# Substitutions in a nanobody against a Bacteroidales nucleotidyltransferase domain

The starting nanobody laid all three CDR loops against a largely helical surface of its target, a nucleotidyltransferase domain-containing protein from Bacteroidales. All structures, and every gain, loss or tie described here, were computed rather than measured.

Target: MRHQQVINQIRQLLKRVVPEAEVILYGSQARGDAQNESDIDLLILINDKVLTPEYEHTIIRALYELEVASGVIISPIIMSHQQWNNRPFHTPFSINIMNEGVIL

Starting nanobody: QVQLQESGGGLVAAGGSLRLSCAASGNTSSINFMGWYRQAPGKERELVASIGELGITNYADSVKGRFTISRDNAKNTVYLAMASLKPEDTAVYYCAALIFKDRGGYAGDESAWDYWGQGTQVTVSS

Co-folded model of the target and the binder:
């Protein structure tokens, strides 16, 4: 499946560009019910001490390059582990990650 | 503003090889993707190959295994090595550049590309 190839490329690229990041696939791709036009939804967790606007920009530019090459939309949410741990657990977003997230 | 200058086109026998070059000048720091389109007589322009700043490539199925795109970021230059050329590869080849912008761009979509060269003719004789 074309999206699985892009997911593999995301894993490889982000390990090269931001090796310390924890990358979590969620949404329809993680559930296995993605349509051909579905986004690839990513939560990217980074150490609080290294998360800067420039570091975030590096991640966004890398993922943009994969979007441009593949035509598949990649929707990242980038935050620190502390930011993630401080979020309420009752939001639909948090529940989706907890129930169906796949570590890449 | 970016200007693109192609070189390396010409006449070659079927089975032969050519190497196209495209040098970018001007505000080159904004360029994310460079690539090659081609237009044969009576046909629409089509993507041949593209390459990003980090080296991620895309190729048209018709040229996979025969053409290789490469990029020298220090020189702001993209190259297209064309091997095993066929008469159907005859076209005007256009260099193009895509600047970084908000999400939604796709290298296979002609309208996504921001800057274009004037083109260089490649003719493959049988």
């Amino acid at each position: 499946m074309r999206h699985q190839q892009v997911i593999n490329q995301i894993r490889q690229l982000l390990k090269r560009v931001v090796p310390e990041a924890e990358v979590i696939l969620y949404g329809s791709q993680a559930r296995g019910d993605a349509q051909n036009e579905s986004d690839i939804d990513l939560l990217i967790l980074i150490n609080d001490k290294v998360l800067t606007p420039e570091y975030e920009h590096t991640i966004i530019r890398a993922l943009y390059e994969l979007e441009v090459a593949s035509g598949v939309i990649i929707s990242p949410i980038i935050m620190s582990h502390q930011q993630w741990n401080n979020r309420p657990f009752h939001t639909p977003f948090s529940i989706n990650i907890m129930n169906e997230g796949v570590i890449l | 503003q970016v200007q693109l200058q192609e070189s390396g086109g010409g006449l070659v026998a079927a089975g032969g090889s050519l190497r196209l070059s495209c040098a970018a000048s001007g505000n080159t720091s904004s360029i994310n993707f460079m690539g090659w389109y081609r237009q044969a007589p009576g046909k629409e322009r089509e993507l041949v190959a593209s390459i990003g700043e980090l080296g991620i490539t895309n190729y048209a199925d018709s040229v996979k295994g025969r053409f290789t795109i490469s990029r020298d970021n220090a020189k702001n230059t993209v190259y297209l090595a064309m091997a095993s050329l066929k008469p159907e590869d005859t076209a005007v080849y256009y260099c193009a550049a895509l600047i970084f912008k908000d999400r939604g761009g796709y290298a296979g979509d002609e309208s996504a590309w921001d800057y274009w060269g004037q083109g260089t003719q490649v003719t493959v004789s049988s």

Numbering runs sequentially along each chain, without an antibody scheme. CDR1 covered target Tyr64, Glu65, Val68 and Ala69. CDR2 hydrogen-bonded to target Glu65 through its backbone and formed a salt bridge from Glu53 to target Arg61. CDR3 stretched from target Arg61 to Gly71. Each design was built on and compared with the reference, the best design up to that point.

## Ile99Trp and Ala107Ile

With tryptophan in place of Ile99 and isoleucine in place of Ala107, both in CDR3, the design matched the starting reference in silico. Trp99 made a backbone hydrogen bond with target Tyr64, and Ile107 added packing on target Ala69. Binder Asn58 lost its bond to Ala69, perhaps offsetting those gains.

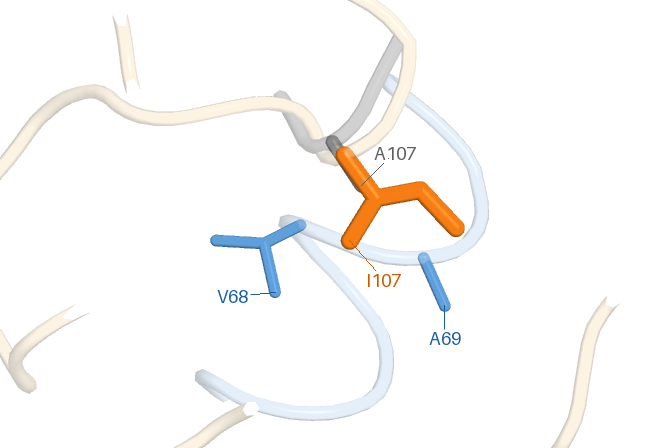
Ala107Ile beside target Val68 and Ala69, with the old side chain gray, the new orange and the target blue. Dashes in these pictures mark polar contacts in a single prediction; some don't hold up in repeat predictions, and the text doesn't count them.

## Asn32Phe and Phe100Tyr

Phenylalanine in place of Asn32, with tyrosine in place of Phe100, was predicted to stabilize the complex greatly, and this became the reference. Asn32 had packed only on target Tyr64, whereas Phe32 also covered Arg61 and Glu65, whose aliphatic stems can accommodate a nonpolar neighbor. Tyr100 kept its predecessor's partners, suggesting that position 32 mattered more.

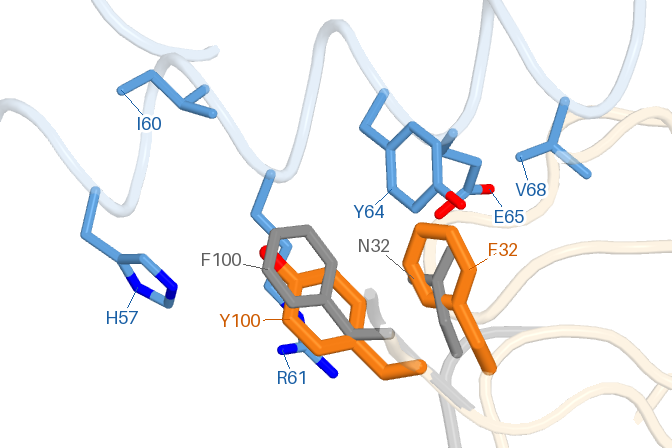
Asn32Phe and Phe100Tyr near target Arg61, Tyr64 and Glu65.

## Phe32Val and Tyr100Phe

Valine in place of Phe32 and phenylalanine in place of Tyr100 left predicted stability about unchanged. Val32 gave up packing on target Arg61 but held Tyr64 and Glu65, while Phe100 additionally reached target His57 and Ile60. Position 32 apparently did not require a ring.

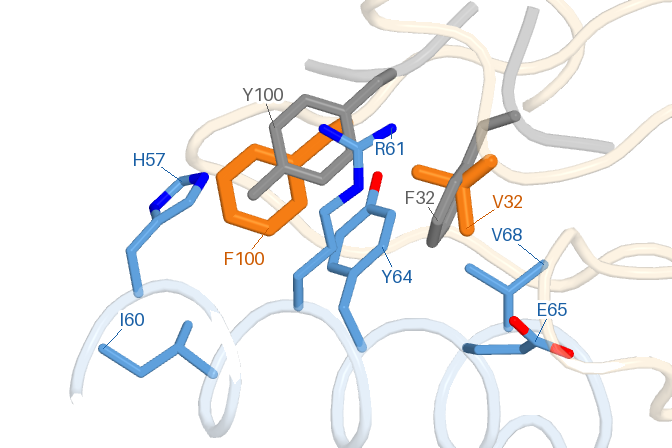
Phe32Val and Tyr100Phe with target His57, Ile60, Arg61, Tyr64 and Glu65.

## Tyr100Arg and Arg103His

A design carrying arginine in place of Tyr100 and histidine in place of Arg103 underperformed in silico. Tyrosine had rested on target Arg61 and Tyr64; Arg100 found no lasting partner, possibly repelled by Arg61. Position 103 only grazed Tyr64 in either form.

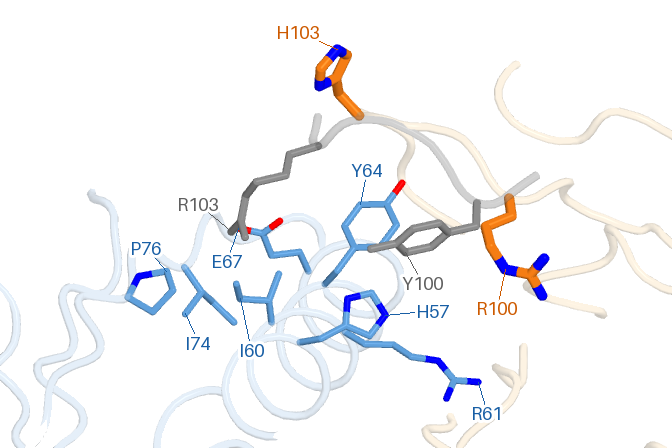
Tyr100Arg and Arg103His near target Arg61, Tyr64 and Glu67.

## Glu53Gln and Tyr100Phe

Glutamine in place of Glu53, alongside phenylalanine in place of Tyr100, was predicted to destabilize the complex. Phe100 packed as before, but the salt bridge from position 53 to target Arg61 became a neutral hydrogen bond. That charge pairing seemed worth the nearby repulsion from target Glu65.

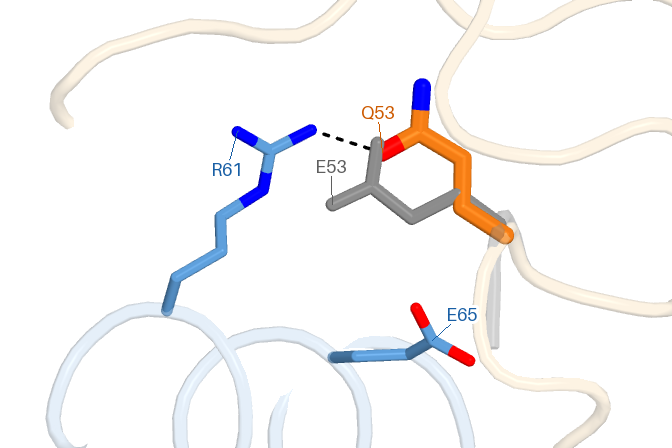
Glu53Gln beside target Arg61 and Glu65.

## Phe33Leu and Gly52Leu

Leucine in place of both Phe33 and Gly52 underperformed badly in silico. Phe33 had covered target Glu65, Val68 and Ala69, and Gly52 had brushed Glu65. The variant could not be placed reliably, so crowding at position 52 remained only a guess.

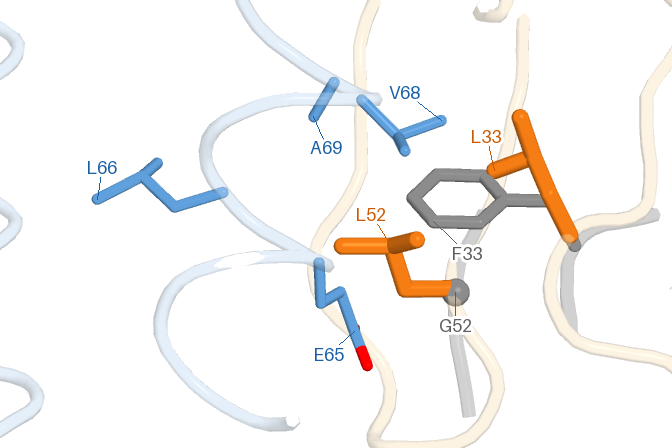
Phe33Leu and Gly52Leu overlaid on the earlier pose, near target Glu65, Val68 and Ala69.

## Tyr106Phe and Ala107Met

The predicted complex was destabilized by phenylalanine in place of Tyr106 with methionine in place of Ala107. Phe106 kept target Gly71 but left Ser70. Met107 added packing on target Ala69 yet lost the backbone-to-backbone hydrogen bond with Val68. Either loss could have been responsible.

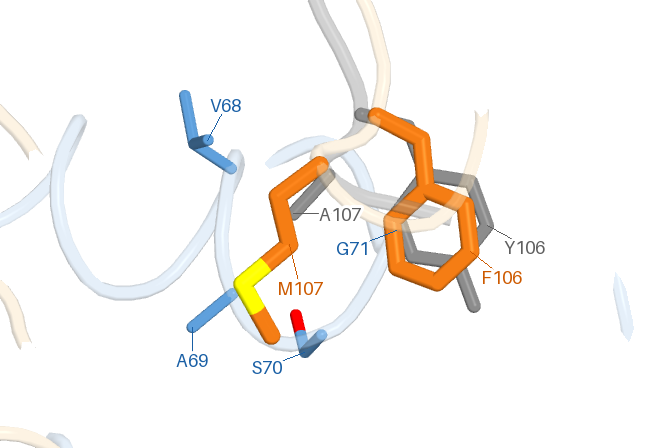
Tyr106Phe and Ala107Met along target Val68, Ala69, Ser70 and Gly71.

## Phe33Ile and Gly105Ala

Isoleucine in place of Phe33, with alanine in place of Gly105, outperformed the reference in silico and replaced it. Ile33 retained packing only on target Val68, Ala105 stayed peripheral, and binder Tyr100 gained target His57. These contacts did not clearly explain the improvement.

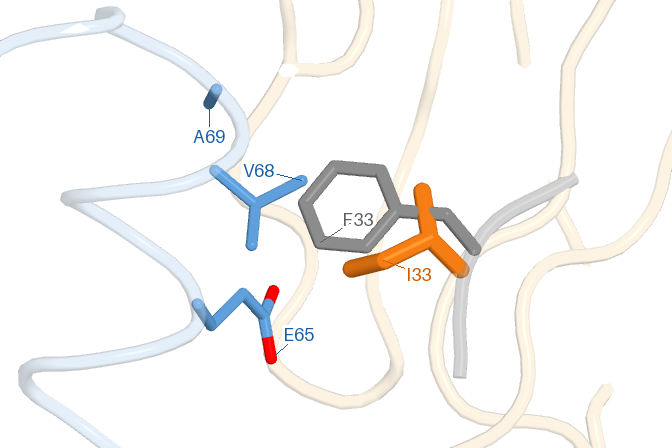
Phe33Ile beside target Glu65, Val68 and Ala69.

## Ile33Val and Tyr100Phe

Valine in place of Ile33 and phenylalanine in place of Tyr100 were together neutral in silico. Val33 still met target Val68, and Phe100 held target Arg61 and Tyr64 while releasing His57. The hydroxyl at position 100 again looked dispensable.

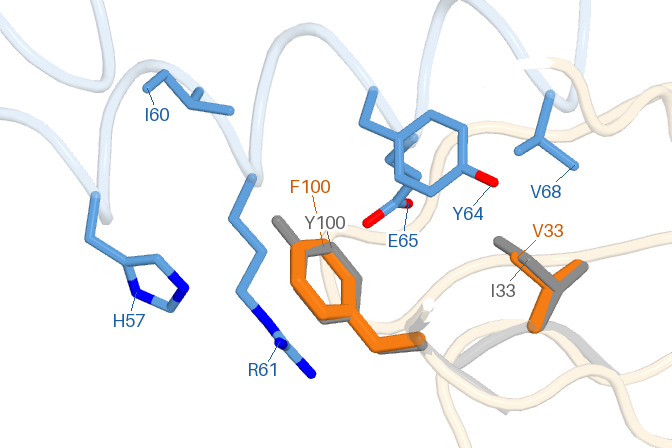
Ile33Val and Tyr100Phe near target His57, Arg61, Tyr64 and Val68.

## Ile56Met and Ala107Pro

Methionine in place of Ile56 and proline in place of Ala107 were predicted to destabilize the complex severely. Met56 kept target Leu13, Glu65 and Leu66 and added Ala69, but binder Asn58 lost its hold on Ala69. Proline, which has no amide hydrogen, lost the backbone bond to target Val68, a plausible part of the cost.

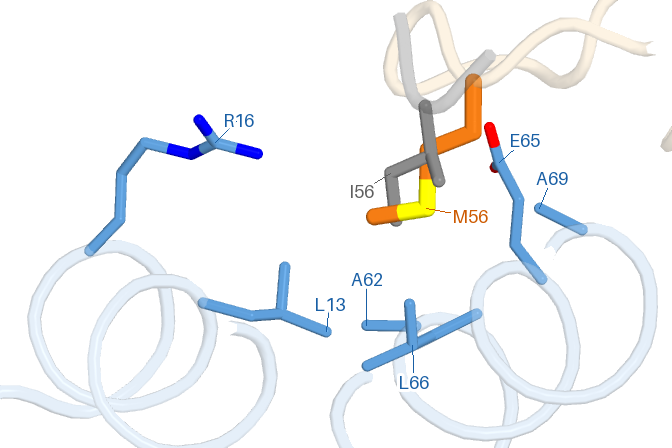
Ile56Met among target Leu13, Glu65, Leu66 and Ala69.

## Glu53Arg and Leu98Trp

With arginine in place of Glu53 and tryptophan in place of Leu98, the design underperformed by a wide margin in silico. Trp98 gained contacts with target Tyr64 and Val68. However, charge reversal removed the salt bridge to target Arg61, and binder Gly55 and Ile56 lost their backbone bonds to Glu65, suggesting that CDR2 had been unsettled.

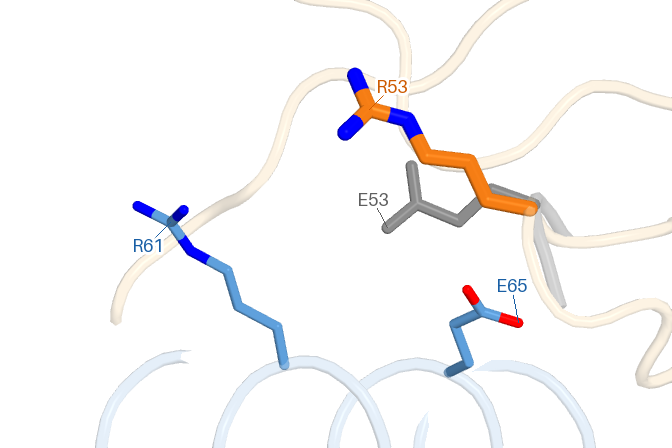
Glu53Arg beside target Arg61 and Glu65.

## Leu54Ile and Gly104Gln

Predicted stability held steady with isoleucine in place of Leu54 and glutamine in place of Gly104. The similarly hydrophobic Ile54 preserved packing on target Ala62 and Glu65, though the backbone bond to Arg16 disappeared. Gln104 reached target Ile73 without net benefit.

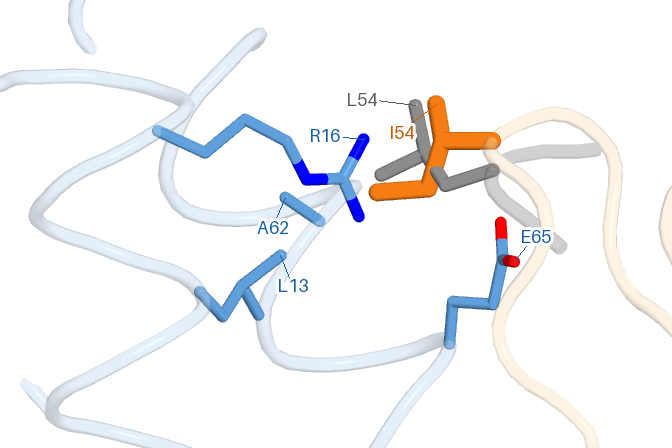
Leu54Ile near target Arg16, Ala62 and Glu65.

## Leu54Asn and Ile56Trp

Asparagine in place of Leu54, combined with tryptophan in place of Ile56, strongly underperformed in silico. Asn54 added a hydrogen bond to target Glu65 but lost Ala62 and Arg16, while Trp56 traded target Leu13 for Gln9. A polar group and a bulky ring probably fitted this nonpolar patch poorly.

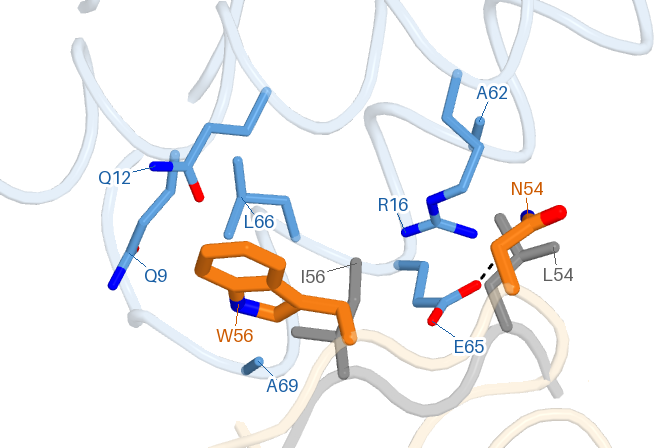
Leu54Asn and Ile56Trp near target Gln9, Ala62, Glu65 and Leu66.

## Leu54Arg and Tyr100Trp

Heavy destabilization was predicted for arginine in place of Leu54 with tryptophan in place of Tyr100. No dependable binding geometry emerged. Arginine would have brought positive charge near target Arg16, and tryptophan extra bulk near Arg61 and Tyr64, but their effects could not be separated.

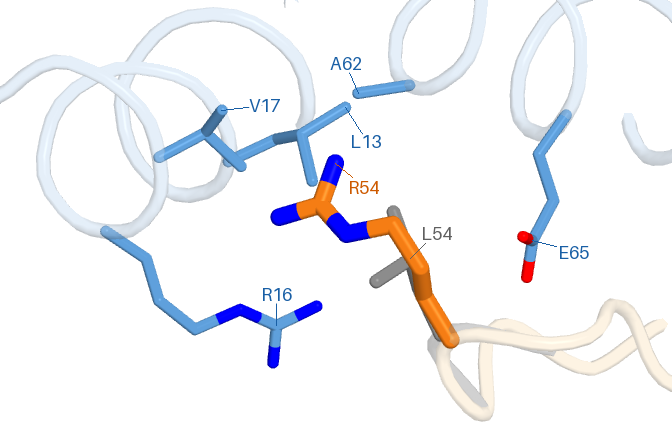
Leu54Arg overlaid on the earlier pose, near target Leu13, Arg16 and Ala62.

## Tyr100Phe and Tyr106Gly

Phenylalanine in place of Tyr100 and glycine in place of Tyr106 markedly underperformed in silico. Phe100 lost target His57, a change tolerated earlier. That pointed to Gly106, which abandoned the packing on target Ser70 and Gly71 and may have loosened CDR3.

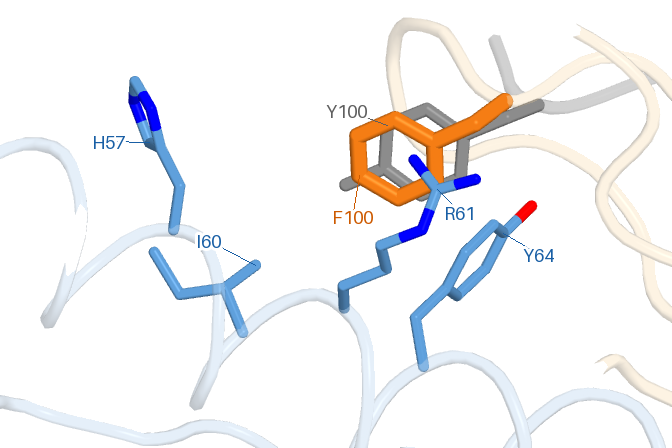
Tyr100Phe beside target His57, Ile60, Arg61 and Tyr64.

## Asp102Glu and Tyr106Gly

Glutamate in place of Asp102, with glycine in place of Tyr106, was predicted to destabilize the complex. Position 102 lost its backbone bond to target Tyr64 and merely skimmed His57. Gly106 had no persistent target contact, again suggesting that the ring mattered.

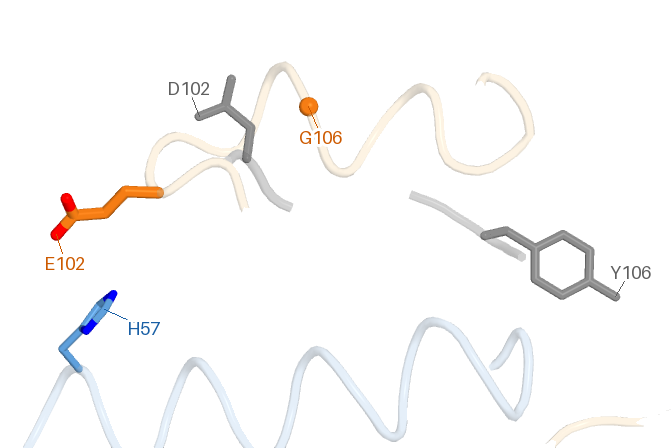
Asp102Glu and Tyr106Gly with target His57, the old binder overlaid on the new pose.

## Phe32Lys and Ala105Asp

Lysine in place of Phe32 and aspartate in place of Ala105 underperformed sharply in silico. Lys32 kept the packing and formed a salt bridge with target Glu65, but also sat near the positive Arg61. Asp105 no longer brushed target Tyr64 or Glu67, perhaps repelled by the latter. Either new charge may have been costly.

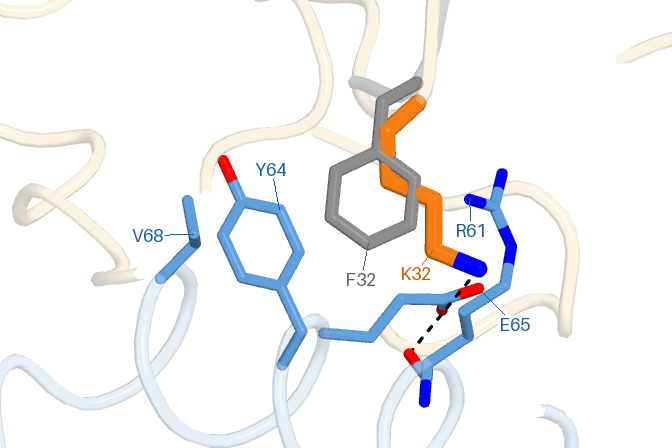
Phe32Lys among target Arg61, Tyr64, Glu65 and Val68.

## What the predictions favor

The best design carried Phe32, Ile33, Tyr100 and Ala105. It far outperformed the start in silico, with a confidently modelled interface.

Final nanobody: QVQLQESGGGLVAAGGSLRLSCAASGNTSSIFIMGWYRQAPGKERELVASIGELGITNYADSVKGRFTISRDNAKNTVYLAMASLKPEDTAVYYCAALIYKDRGAYAGDESAWDYWGQGTQVTVSS

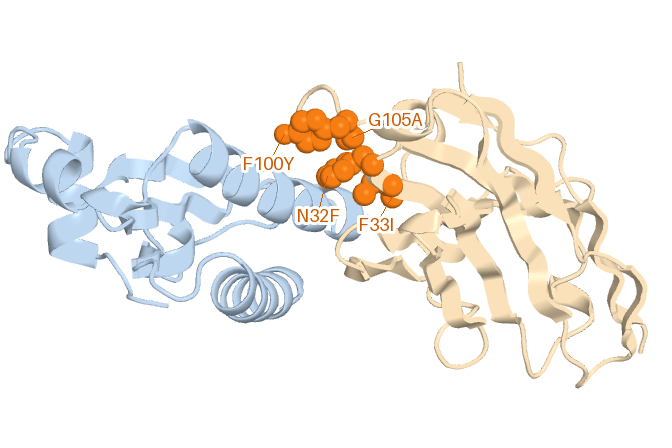
The final complex, with the target pale blue, the binder pale orange and substituted side chains as orange spheres.

The predictions favored nonpolar cover for the target helix from Arg61 to Ala69: phenylalanine or valine at binder position 32, isoleucine or valine at 33, and tyrosine or phenylalanine at 100. In CDR2, they favored Glu53 opposite target Arg61, leucine or isoleucine at 54 over Ala62, and Ile56 against Leu13 and Leu66, with the loop's backbone bonded to Glu65. In CDR3, they favored Tyr106 over target Ser70 and Gly71, and a residue at 107 that kept the backbone bond to Val68, as alanine and isoleucine did. Binder Arg103 also formed a salt bridge with target Glu67 in the final model.

Because substitutions came in pairs, individual penalties remained inferences. The changes to avoid appeared to be positive charge near target Arg61, loss of the acid at binder position 53, polar residues at 54, tryptophan at 56, glycine at 106 and proline at 107.